# Designing a minibinder against a bacterial peptidase A2 domain-containing protein

The target is a bacterial peptidase A2 domain-containing protein.

Target sequence: MKTYAEQSPYWDTTISPAKSQGEILELLTDFGADATMIGQGESHGQFAWMVRFGWLGRSYRFVFTPLQLQSPGKLYTISGKRLSAEDRARQQMGRIALNFVKAILTAAQMDPDALFGFLELPGARPGSAVPATAAELDVSVLISASSDLFILPAPHGEDSSN

Starting binder sequence: MSESVLELLAEEFGDRYSFIYRFRKGDDWYRFDVTRNGDEFKYELLEETDGKRKSFSLLESESFDEVSDLLKSLVNN

The two are predicted to dock like this:
């Protein structure tokens, strides 16, 4: 069974994507991130946000995409604003992303391994400017390189200072 | 920072995106905004104050070299 944006939480939100991005950036800063970024555009034929942040010398990435629409292109009027179904789904995505970030950062305060799957691993995808995350690696790669991956997040070692 | 991030944005989002990057230098916070629309770029560098509730534009430019020079100056002082 497929769950559409129109039948999912936050569909009726009037909160802009920009406001949701600001709230996410504040959460990351309050968590202790020393650098945060949000990029947005079309990725692999889909609108997406890429949220990256630096924490304790490591880099992490979340990616969010809108939920699938049952009625693409439909127009709405909400609180005097004209919005397409795509605009609503993007607003909704921002609220979902914010709540995800709240939950995962709270979990990371209890156990930093909660963020492990989102850890960026530079060099694990040669020839690409977009590093793989730990969740994107095959289990066999993790097993064969377990001591290096569990100790060092980057293939360039510990000579990296500022 | 800026060049490797721009390569990442181009690979991930192609030639149509917007981007906000916030970073700390000492006790000060800065924000770097990029908007790309094809070959047209708009860059803005801002200083954030008052617990990140206020921002002041330091530079707005369509020239990366101009923004890069100011970024280097901020990082090096």
């Amino acid at each position: 069974m497929k769950t559409y944006a129109e039948q999912s939480p936050y569909w009726d939100t009037t909160i802009s994507p920009a406001k949701s991005q600001g709230e996410i950036l504040e959460l990351l800063t309050d968590f202790g991130a020393d650098a945060t970024m949000i990029g947005q555009g079309e990725s692999h034929g889909q609108f997406a946000w890429m949220v990256r942040f630096g924490w304790l010398g490591r880099s992490y990435r979340f990616v969010f995409t809108p939920l699938q629409l049952q009625s693409p292109g439909k127009l709405y009027t909400i609180s005097g604003k004209r919005l397409s179904a795509e605009d609503r789904a993007r607003q909704q995505m921002g609220r979902i992303a914010l709540n995800f970030v709240k939950a995962i950062l709270t979990a990371a305060q209890m156990d930093p391994d909660a963020l492990f799957g989102f850890l960026e691993l530079p060099g694990a995808r040669p020839g690409s400017a977009v590093p793989a995350t730990a969740a994107e690696l095959d289990v066999s790669v993790l097993i064969s390189a377990s001591s290096d991956l569990f100790i060092l997040p980057a293939p360039h070692g510990e000579d990296s200072s500022n | 920072m800026s060049e490797s991030v721009l390569e990442l944005l181009a690979e991930e989002f192609g030639d149509r995106y917007s981007f906000i990057y916030r970073f700390r230098k000492g006790d000060d916070w800065y924000r770097f905004d990029v908007t790309r629309n094809g070959d047209e770029f708009k860059y803005e560098l801002l200083e954030e104050t008052d617990g990140k509730r206020k921002s002041f534009s330091l530079l707005e430019s369509e020239s990366f070299d101009e923004v890069s020079d100011l970024l280097k100056s901020l990082v090096n002082n």

The structures and binding effects described here all come from computation rather than measurement.

## Variant 1

Q: What does I to D at position 20, in the binder's first strand, do?

A: It brings a predicted gain and becomes the working design. D20 keeps the backbone hydrogen bond with target I38. Binder M1 gains contacts with target A35, T36 and R52, while binder F13 leaves target G39 and binder S18 loses a hydrogen bond to target Q40. The contacts at position 20 itself do not explain the gain.

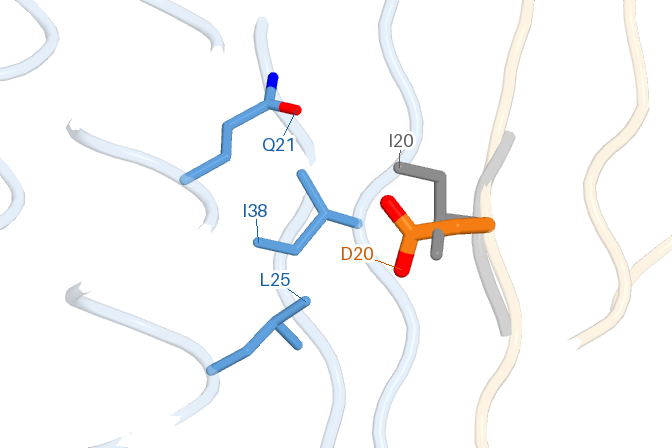
I to D at position 20, with the old side chain gray, the new one orange and target Q21, L25 and I38 blue. Throughout, dashed lines are the polar contacts of just the one model drawn; the description keeps to bonds found in a majority of the models.

## Variant 2

Q: How does L to A at position 8, in the first helix, fare?

A: The modelled interaction gets much weaker, so the working design stands. L8 rests against target M50, R52 and V130, whereas alanine touches A129 and V130. The binder shifts, and its M1 loses the newly gained contacts. In this background, leucine's bulk may help hold the helix in place.

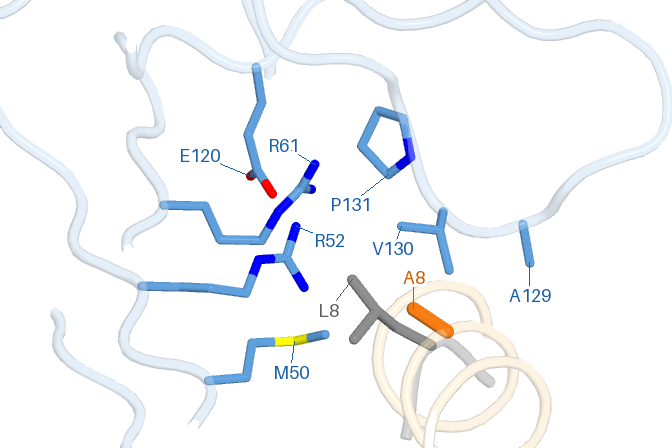
L to A at position 8, near target M50, R52, A129 and V130.

## Variant 3

Q: What follows from Y to L at position 17 with F to R at position 23, both in the first strand?

A: A large predicted loss follows, and neither swap is kept. Y17 only grazes target Q40 and G41, as F23 does target D34 and A35, yet the variant cannot be placed reliably. The rings may support the binder's own fold, but neither swap can be singled out.

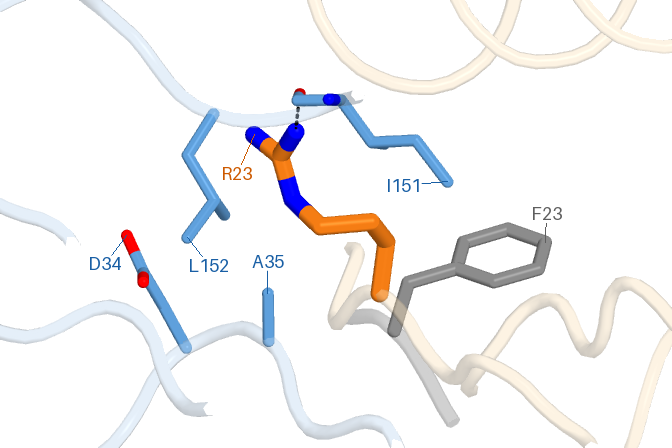
F to R at position 23, near target D34, A35, I151 and L152.

## Variant 4

Q: What is the effect of S to D at position 18, in the same strand?

A: The variant is inferior by the score, so serine stays. Aspartate preserves the backbone hydrogen bond with target Q40 and also leans against that residue. Binder F13 and F19 reach target G39, but binder M1 loses contacts with target A35, T36 and R52. The losses may outweigh the added contact.

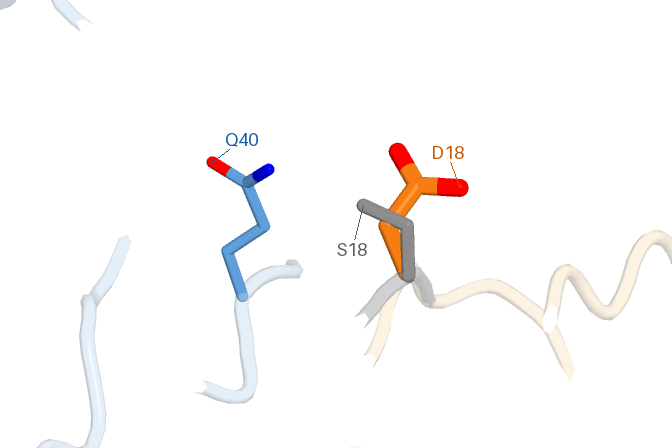
S to D at position 18, beside target Q40.

## Variant 5

Q: What happens with E to S at position 11, Y to L at position 21 and W to V at position 29?

A: This is a much poorer predicted binder, and it is set aside. In the working design, helix residue E11 hydrogen-bonds to target S128 and the A129 backbone. On the strands, Y21 meets target A35 and M37, and W29 covers target T29 and D34. Shrinking all three leaves no dependable placement, perhaps because several supports go at once.

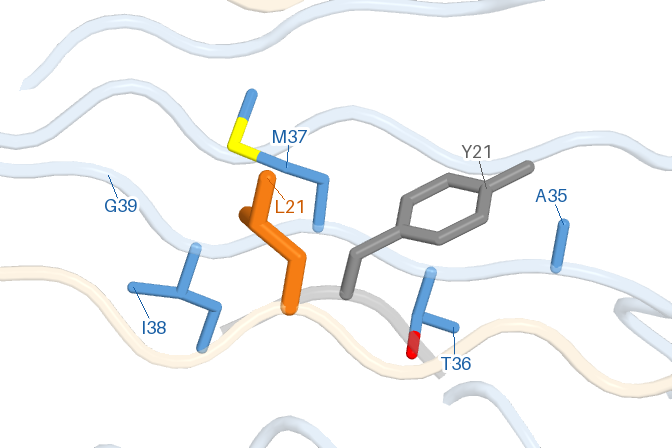
Y to L at position 21, laid onto the earlier pose, near target A35, T36 and M37.

## Variant 6

Q: How do L to A at position 8, E to D at position 11 and Y to M at position 21 do together?

A: They are far inferior by the score, and none is retained. The original residues touch target M50 and R52, the target's S128 to V130 loop, and target A35 and M37. Aspartate keeps E11's charge but may fall short of the loop. With the binder's position uncertain and the swaps combined, that remains a guess.

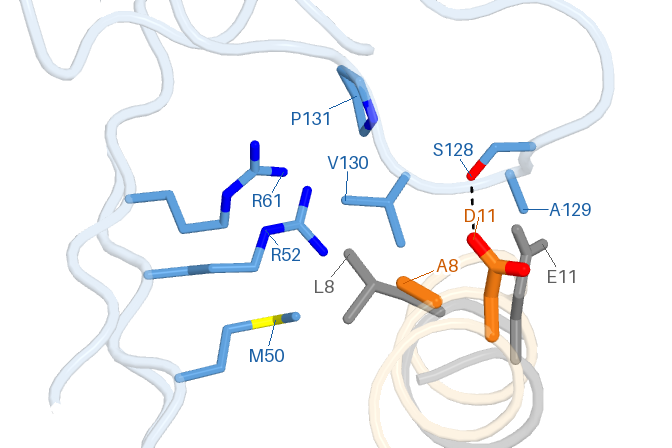
L to A at position 8 and E to D at position 11, near target M50, R52, S128, A129 and V130.

## Variant 7

Q: What does the charge reversal E to R at position 12, in the first helix, do?

A: Predicted binding is about level, and E12 stays. Glutamate hydrogen-bonds to target S43 and lies against target M50. Arginine keeps the M50 contact and bonds to S43 through its backbone. Binder E11 trades some contact with target S128 and A129 for a salt bridge to target R125. A negative charge seems unnecessary at position 12.

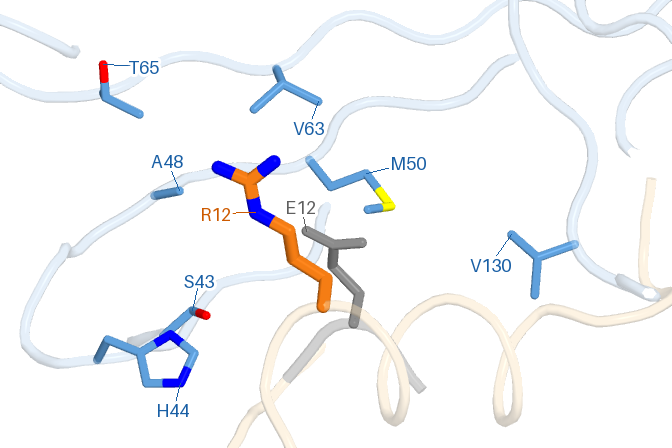
E to R at position 12, near target S43, M50, V63 and V130.

## Variant 8

Q: What comes of M to T at position 1, F to K at position 13 and Y to F at position 21?

A: The modelled interaction gets far weaker, and the swaps are dropped. Beforehand, M1 touches target A35, T36, R52 and F53, and Y21 touches target A35 and M37. Helix residue F13 lies across target Q40 to S43, A48 and M50. Afterwards, no reliable arrangement emerges. Replacing that broad ring with charged lysine is a plausible cause, though it is not isolated.

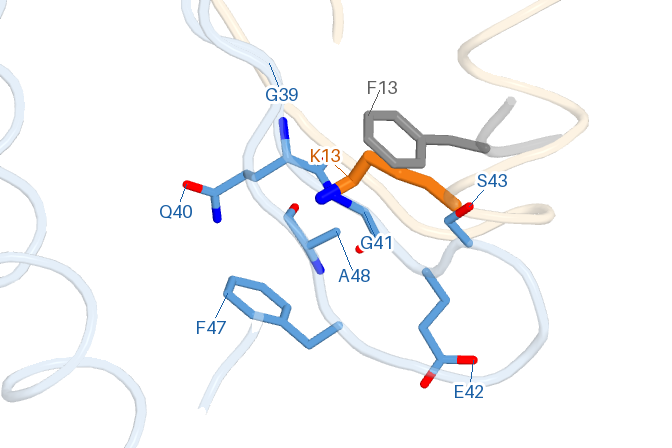
F to K at position 13, laid onto the earlier pose, near target G39 to S43 and A48.

## Variant 9

Q: How does L to A at position 9, in the first helix, fare?

A: It gives a better predicted binder, which becomes the working design. L9 presses on target M37, whereas alanine only brushes it. Binder L8 now reaches M37 and leaves target V130, binder F13 regains target G39, and binder K52 hydrogen-bonds to target T29. Binder M1 loses contacts. The smaller side chain may let the helix settle differently.

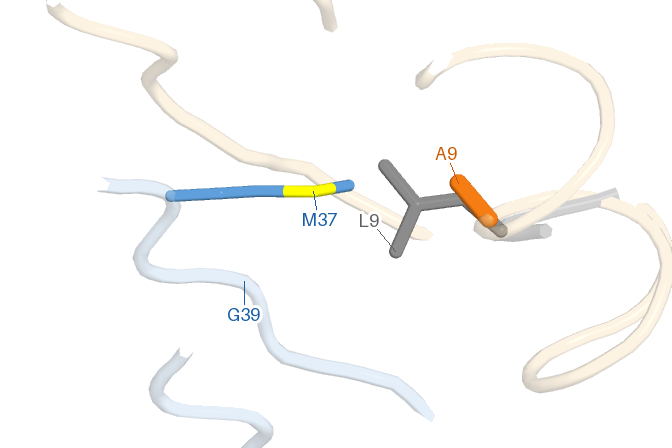
L to A at position 9, near target M37 and G39.

## Variant 10

Q: What results from L to A at position 8 with Y to L at position 21?

A: The result is a predicted loss, so the working design is unchanged. L21 sits against target M37 and L152, where tyrosine only skimmed target A35 to M37. However, A8 gives up leucine's close contact with target M37, M50 and R52, and the binder shifts. This resembles variant 2, suggesting that position 8 contributes.

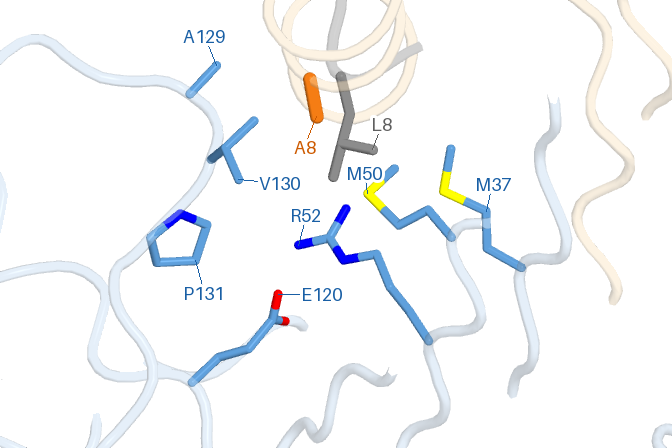
L to A at position 8, near target M37, M50, R52, A129 and V130.

## Variant 11

Q: What does M to I at position 1, the binder's N-terminus, do?

A: The modelled interaction is essentially unchanged, and M1 stays. Neither residue holds a steady target contact in this background, which probably explains the indifference. Binder L8 exchanges target M37 for V130.

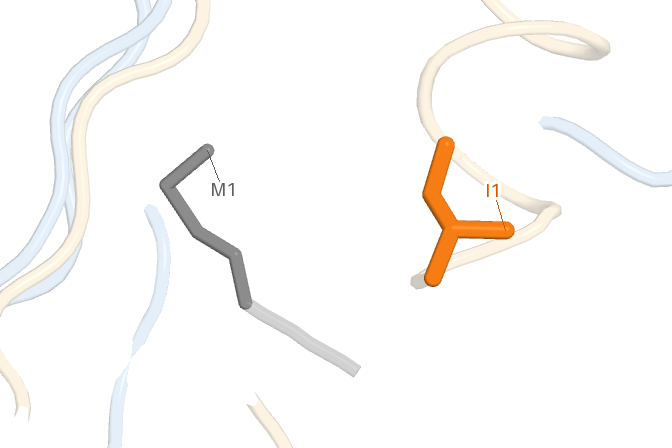
M to I at position 1, with the old binder laid onto the new pose and no target residue close enough to draw.

## Variant 12

Q: What is the effect of F to Q at position 13 alone?

A: It causes a large predicted loss, so F13 is retained. The ring spans target G39 to S43, A48 and M50, and with glutamine the binder has no trustworthy placement. Glycines leave a strand's surface exposed, which probably suits a flat, nonpolar ring better than a flexible polar chain. That reading also fits the lysine in variant 8.

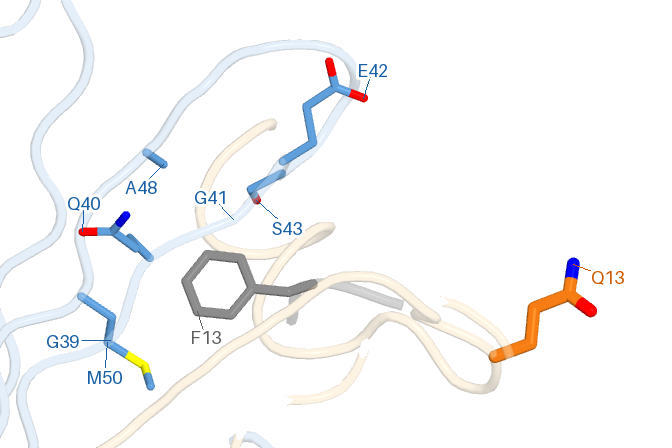
F to Q at position 13, laid onto the earlier pose, near target G39 to S43, A48 and M50.

## Variant 13

Q: How does R to K at position 24, in the first strand, fare?

A: It is about equal by the score, and R24 stays. Both residues make a backbone hydrogen bond with target D34. Preserving that bond and the positive charge likely accounts for the tie.

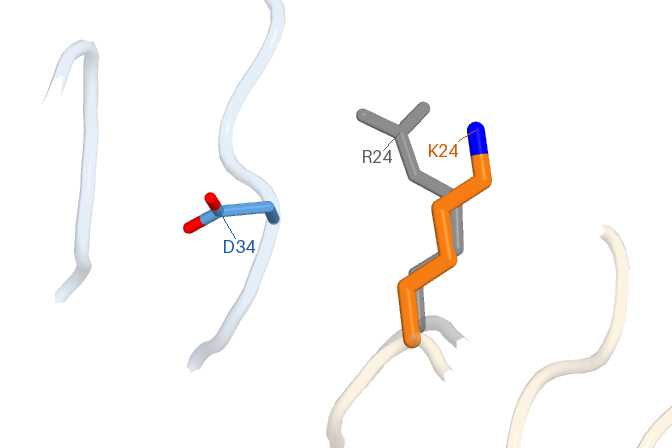
R to K at position 24, beside target D34.

## Variant 14

Q: What happens with L to A at position 8, D to I at position 20 and S to G at position 57?

A: The modelled interaction gets stronger, and all three enter the working design. The restored I20 keeps its backbone bond with target I38 and adds nonpolar contact with target L25, which binder R22 releases. A8 touches target A129 instead of M37, M50 and R52. Binder E12 settles against target S43 and M50, and binder Y21 against target M37. Loop position 57 has no steady target contact either way.

Neighbours may be covering the surface that leucine vacates. No single swap earns the credit, and the contrast with variants 1 and 2 suggests that positions 8 and 20 depend on context.

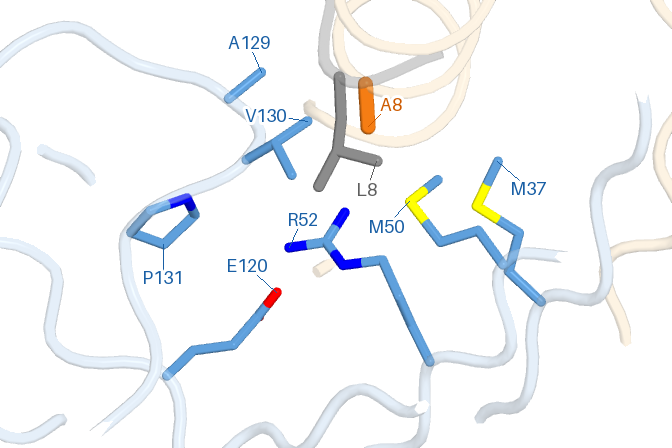
L to A at position 8, near target M37, M50, R52 and A129.

## Variant 15

Q: What comes of E to F at position 12 with Y to L at position 21?

A: The pair is superior by the score and is carried forward. F12 bonds to target S43 through its backbone, keeps contact with target S43 and M50, and extends to target V63 and V130. That largely nonpolar patch plausibly suits a ring better than glutamate or arginine. L21 keeps target M37 but gives up A35 and T36, while binder R22 gains a salt bridge with target E26. The two swaps' shares cannot be separated.

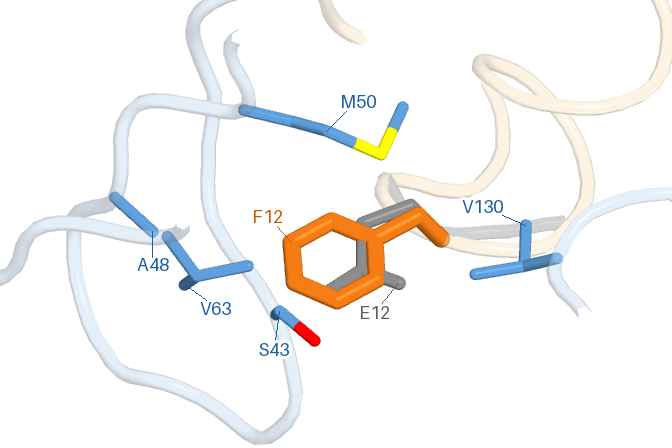
E to F at position 12, near target S43, A48, M50, V63 and V130.

## Variant 16

Q: What do S to L at position 18, R to F at position 22 and R to K at position 24, all in the first strand, do?

A: Predicted binding hardly moves, so the working design stands. The backbone bonds to target Q40, T36 and D34 all persist, and L18 adds contact with Q40. F22 replaces arginine's salt bridge to target E26 and hydrogen bond to target T29 with packing against target L25 and T29. The polar losses and nonpolar gains may roughly cancel.

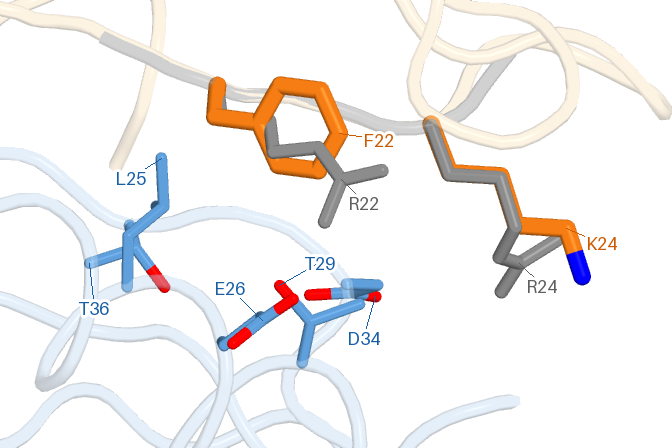
R to F at position 22 and R to K at position 24, near target L25, E26, T29, D34 and T36.

## The resulting design

The best design is variant 15, a far better predicted binder than the start, with a confidently modelled interface. It carries L to A at positions 8 and 9, E to F at position 12, Y to L at position 21 and S to G at position 57.

Final sequence: MSESVLEAAAEFFGDRYSFILRFRKGDDWYRFDVTRNGDEFKYELLEETDGKRKSFGLLESESFDEVSDLLKSLVNN

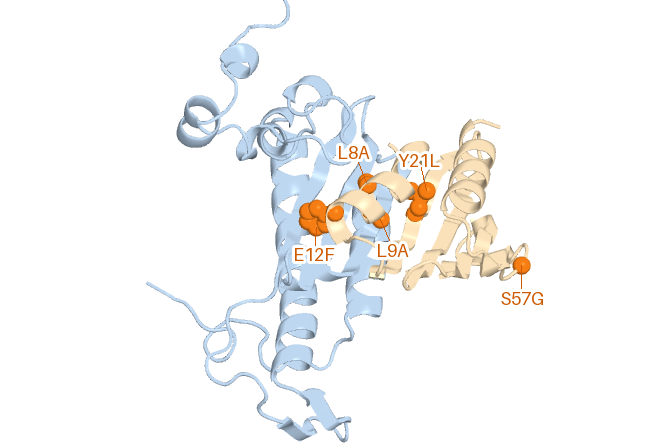
The whole final complex, with the target pale blue, the binder pale orange and side chains that differ from the start as orange spheres.

## What this target wants from a binder

The predictions favor a binder strand whose positions 18, 20, 22 and 24 pair through the backbone with target Q40, I38, T36 and D34. These side chains have some freedom: position 20 can be aspartate or isoleucine depending on context, 22 arginine or phenylalanine, and 24 arginine or lysine. Nonpolar binder V5, F19 and L21 gather around target M37, while binder F23 covers target A35 and binder W29 covers target T29 and D34.

On the helix, the clearest preference is for phenylalanine at position 13, over target G39 to E42, A48 and M50. The best model also has an aromatic ring at 12 reaching target M50, V63 and V130, glutamate at 11 bonding to target S128 and A129, and a small residue at 9.

The predictions argue against polar replacements for F13 and against aspartate at 18. They also disfavor the combinations that shorten E11 or remove the rings at 17 and 23 together. Alanine at 8 and leucine at 21 appear in both gains and losses, so each should be judged alongside the rest of the design.